# Substitutions in a minibinder for an energy-coupling factor transporter ATP-binding protein

The target was the energy-coupling factor transport system ATP-binding protein from Mariprofundus.

Target sequence: MNSDPLTDNSVLILRDAARSLEAAAGEIVLLIGEVGSGKSLWLKRLAGLASFPPQFTATIAGKPPGKEIGAVQMLFDHQPPLWLGQNIGEELSFGLKAMPSRHDLATALATWGVADLESDRDVATLNRLQSVRLRLAAMELSGPVIALLDNPSDALPEADAVTLRDDIAAWVKRSNTTVVVASNRWHDWQPAATQLWRVTAADFLPNREGRHE

Starting binder sequence: MKKKKRTYTVRKKNEDGSKDYRLTEEELSEAFVKVIEKLKKRYPNILAIFKVDDKLVVVVEDDDGDEFAVIIHSKDGNFSVFRADSADDYLLN

All structures and binding outcomes below were predicted by computation, and none was measured.

## Binder strand 5

Arginine in place of binder Ile71 was predicted to be highly damaging relative to the starting design, the first template. Ile71 had rested against target Leu49, and the candidate could not be placed reliably. A charged side chain probably suited this hydrophobic contact poorly.

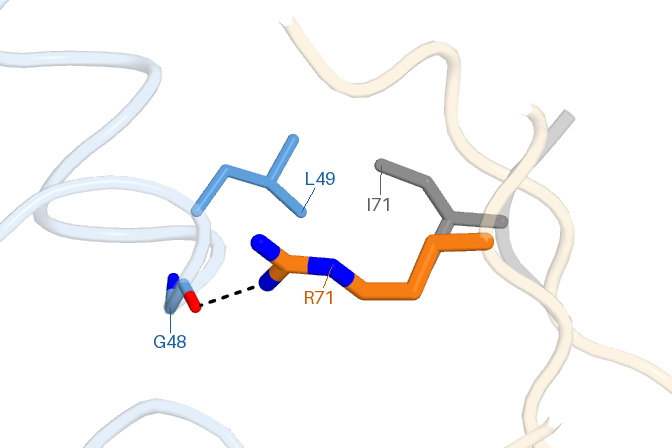
Arginine in place of Ile71 near target Gly48 and Leu49, with the old side chain gray, the new one orange and target residues blue. Each close-up shows one of several predicted models, with close polar atoms joined by dashes; only those that persist from model to model count as bonds in the text.

With isoleucine in place of binder Glu67, the predicted effect was strongly negative. No dependable binding arrangement emerged, although Glu67 had made no consistent target contact. The contacts did not explain this result.

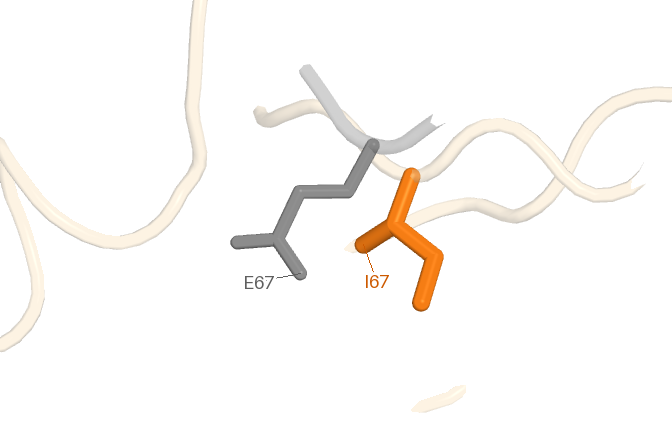
Isoleucine in place of Glu67, with no target residue close enough to be drawn.

## Binder helix 1 and strand 6

A candidate with aspartate in place of binder Lys38 and leucine in place of Arg83 was predicted to bind more weakly. Asp38 still touched target Phe94. Leu83 kept contact with target Leu82 and Leu84 and reached Phe76, but lacked arginine's salt bridge to Glu91 and hydrogen bond to the Leu82 backbone. Binder Lys34 also lost its hydrogen bond to the target Lys97 backbone. The missing polar bonds may have mattered, but the substitutions could not be judged separately.

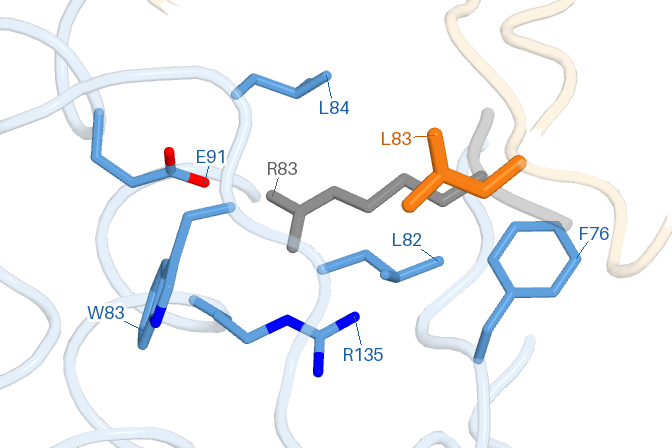
Leucine in place of Arg83, with target Phe76, Leu82, Leu84, Glu91 and Arg135.

Tyrosine in place of binder Leu39, together with glutamate in place of Arg83, was computed to be very unfavorable. The binder's position became uncertain. Glutamate may have repelled target Glu91, or tyrosine may have been too bulky where Leu39 had met target Phe94. The template remained the starting design.

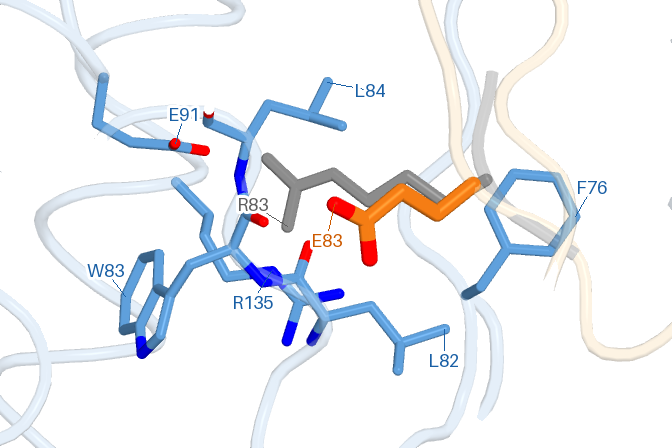
Glutamate in place of Arg83, overlaid on the template's pose, with target Leu82, Leu84, Glu91 and Arg135.

## Around target residues 76 to 86

Lysine in place of binder Phe68 was predicted to be advantageous, and this candidate became the template. Phenylalanine had touched target Leu82 and Leu84, whereas lysine touched only Leu82. Binder Asp85 also lost its hydrogen bond to target His78. These losses did not account for the gain.

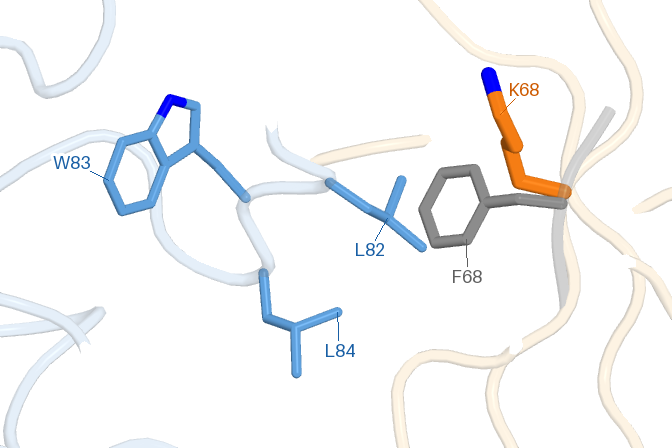
Lysine in place of Phe68, with target Leu82, Trp83 and Leu84.

The modelled interface improved with proline in place of binder Asp85, which was carried forward. Aspartate had leaned against target His78, and proline met both His78 and Phe76, although binder Leu39 lost contact with target Phe94. A rigid, nonpolar ring plausibly suited this binder loop and its aromatic neighbours.

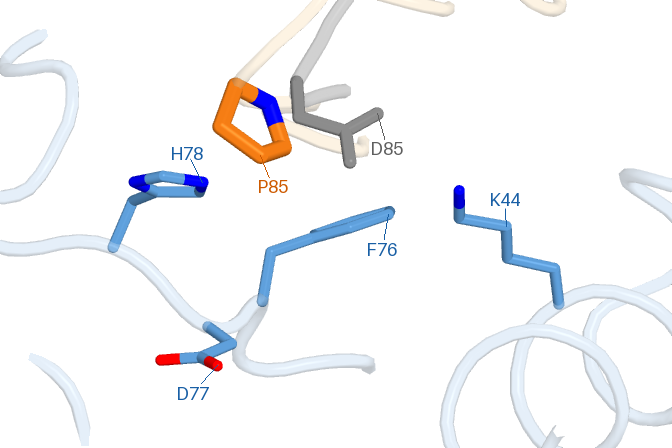
Proline in place of Asp85, with target Phe76, Asp77 and His78.

Proline in place of binder Arg42 had a negative predicted effect. Arginine had lain against target Gln86, but proline only grazed Gln86 and Leu84, while binder Lys41 picked up a Gln86 contact. Proline's short reach and tendency to disrupt helices may both have contributed.

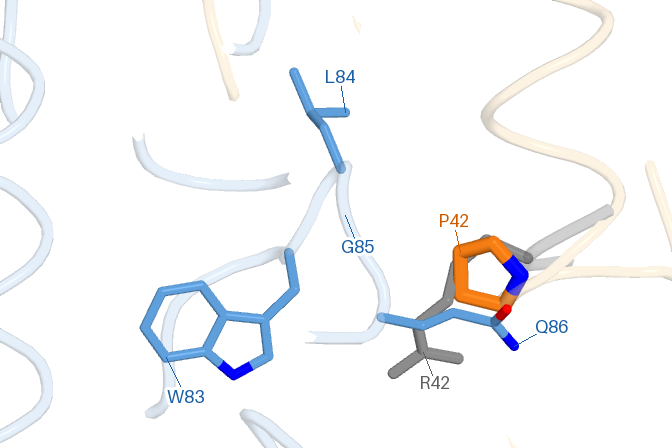
Proline in place of Arg42, with target Leu84, Gly85 and Gln86.

## The target's 72–74 strand and the Phe94 region

With alanine in place of binder Phe82, the candidate was predicted to bind far more weakly. The ring, on strand 6, had contacted target Ala47, Leu49, Val72, Gln73, Met74 and Phe76. Alanine yielded no reliable complex, presumably because a methyl group could not fill this largely hydrophobic site.

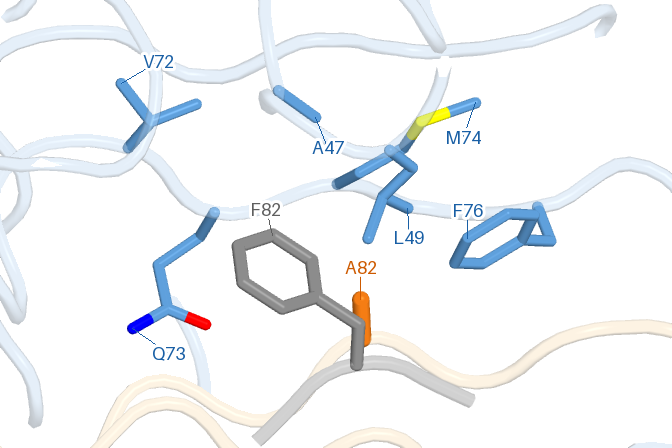
Alanine in place of Phe82, with target Ala47, Leu49, Val72, Gln73, Met74 and Phe76.

Tryptophan in place of binder Lys38 was computed to be favorable and entered the template. Lysine had touched only target Phe94. Tryptophan contacted both Phe94 and Glu90 and hydrogen-bonded to the Leu84 backbone. Nearby, binder Arg42 regained contact with target Leu84 and a hydrogen bond to the Gly85 backbone. The indole probably helped by combining a broad surface with a hydrogen-bond donor.

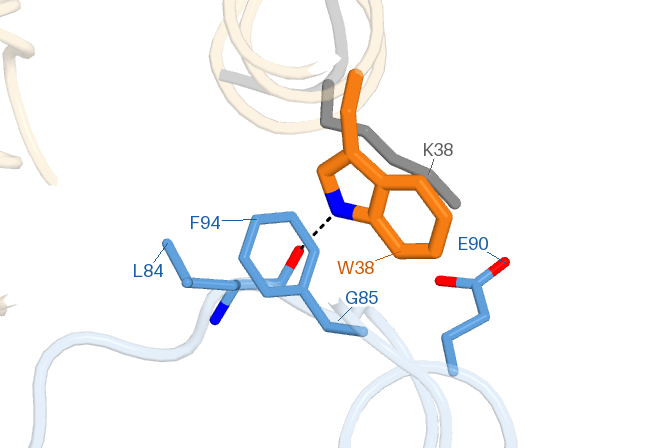
Tryptophan in place of Lys38, with target Leu84, Gly85, Glu90 and Phe94.

Glutamine in place of binder Ser80 was predicted to be tolerated, with essentially no change, and was not adopted. It preserved serine's hydrogen bond to the target Gly70 backbone and added another to that of Val72. This gain may have been offset elsewhere: binder Phe82 lost contact with target Val72 and Gln73, and binder Asp54 lost its salt bridge to target Lys67.

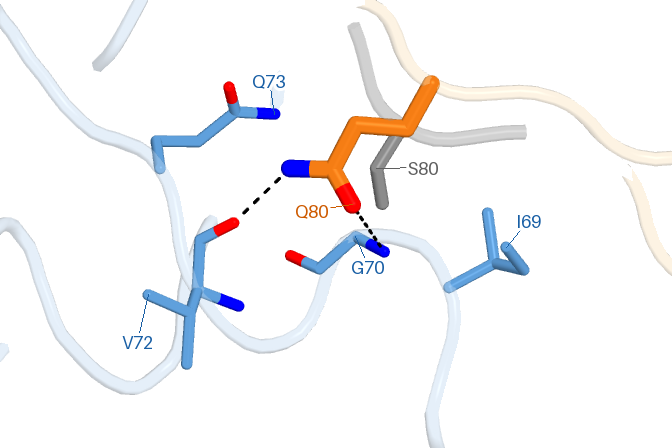
Glutamine in place of Ser80, with target Ile69, Gly70, Val72 and Gln73.

The modelled interface deteriorated sharply with leucine in place of binder Phe82. Of the ring's target partners, leucine kept only Leu49 and Gln73, and binder Asp54 lost its salt bridge to target Lys67. Together with the alanine result, this suggested that the site needed the size and shape of an aromatic ring as well as hydrophobicity.

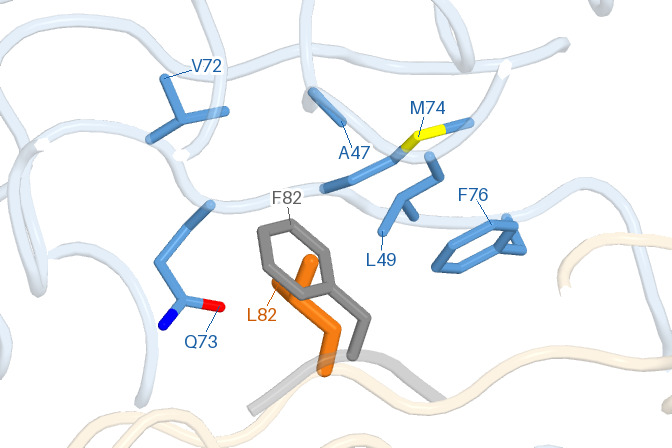
Leucine in place of Phe82, with target Leu49, Val72, Gln73, Met74 and Phe76.

## The target loops around Ile69, Leu84 and Gly48

Aspartate in place of binder His73 was predicted to be severely damaging. Both side chains touched target Ile69, but other binder contacts disappeared: Arg42 with target Leu84, Asp54 with target Lys67, and Arg83 with target Arg135. A carboxylate beside hydrophobic Ile69 may have been costly enough to shift the binder.

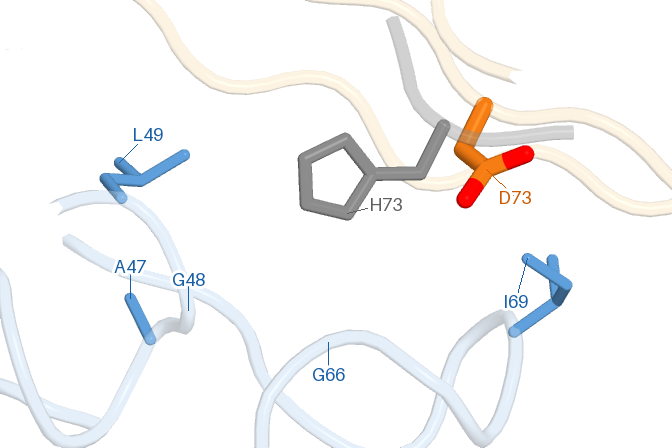
Aspartate in place of His73, with target Leu49, Gly66 and Ile69.

For isoleucine in place of binder Arg83 alone, the predicted effect was strongly negative. Contact with target Leu82 and Leu84 survived, but the Glu91 salt bridge and Leu82 backbone hydrogen bond did not. Binder Arg42 also lost its interactions with target Leu84 and Gly85. Arginine's polar bonds apparently outweighed any repulsion from nearby target Arg135, consistent with both earlier candidates that replaced it.

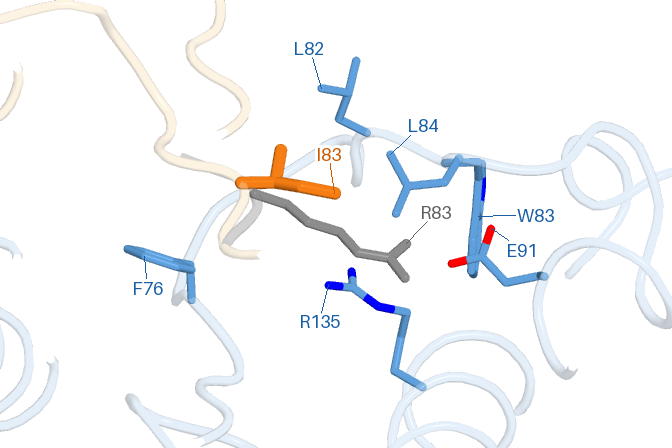
Isoleucine in place of Arg83, with target Leu82, Leu84, Glu91 and Arg135.

Alanine in place of binder Leu39 was computed to be highly unfavorable. Leucine had only brushed target Leu84 in this template, yet the candidate had no well-defined placement. Direct contacts explained little, so leucine may instead have supported helix 1 within the binder's fold.

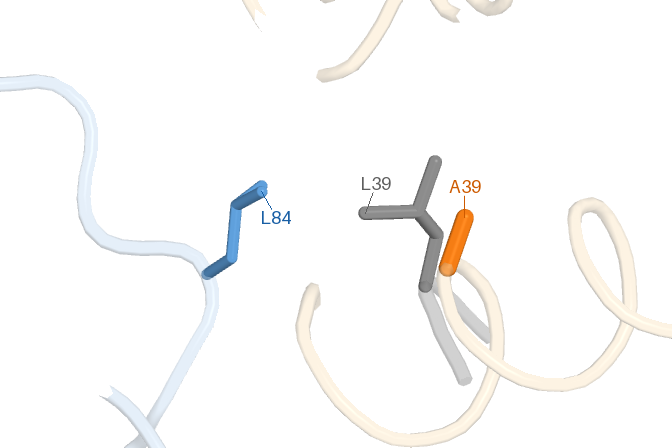
Alanine in place of Leu39, overlaid on the template's pose, with target Leu84.

A candidate with asparagine in place of binder Asp16 and arginine in place of Lys55 was predicted to bind more tightly and became the template. Loop position 16 made no consistent target contact before or after. On strand 4, lysine had skimmed target Gly48 and Leu49, whereas arginine hydrogen-bonded to the Gly48 backbone. Binder Phe82 lost contact with target Val72. The new bond was a plausible contributor, but neither substitution was tested alone.

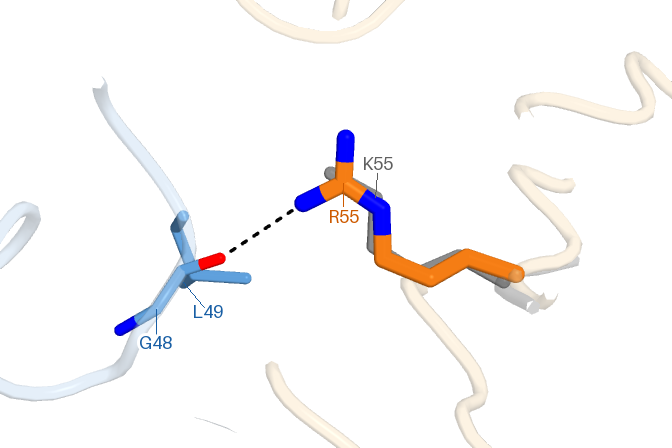
Arginine in place of Lys55, with target Gly48 and Leu49.

## The interface as a whole

The best design carried Asn16, Trp38, Arg55, Lys68 and Pro85. Its interface was modelled with confidence, and it was predicted to bind far more tightly than the starting design.

Final binder sequence: MKKKKRTYTVRKKNENGSKDYRLTEEELSEAFVKVIEWLKKRYPNILAIFKVDDRLVVVVEDDDGDEKAVIIHSKDGNFSVFRAPSADDYLLN

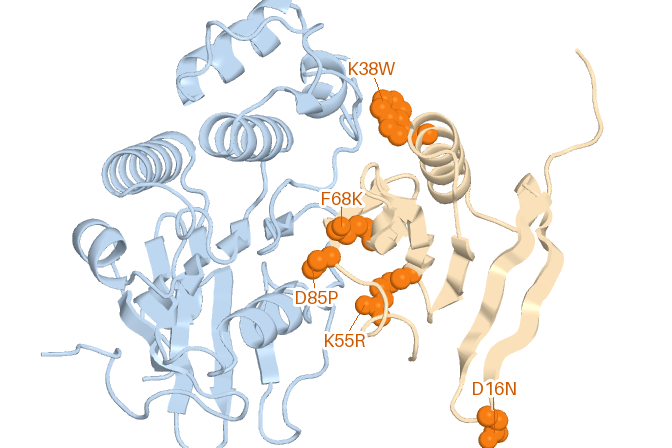
The final complex, with the target pale blue, the binder pale orange and side chains that differ from the start as orange spheres.

The predictions favored a binder anchored through strand 6, with an aromatic ring at position 82 against target Leu49, Met74 and Phe76, and arginine at 83 to engage target Glu91 and the Leu82 backbone. Around this anchor, they favored proline at binder position 85 beside target Phe76 and His78, tryptophan at 38 against target Phe94, and lysine over phenylalanine at 68. Position 80 accepted either serine or glutamine for bonding to the target backbone. Arginine at 55 had support only in combination with Asn16.

The predictions disfavored smaller aliphatic residues at binder position 82, loss of Arg83, proline in place of helical Arg42, arginine in place of Ile71 and aspartate in place of His73. They also favored retaining binder Leu39 and Glu67, despite little or no direct contact with the target.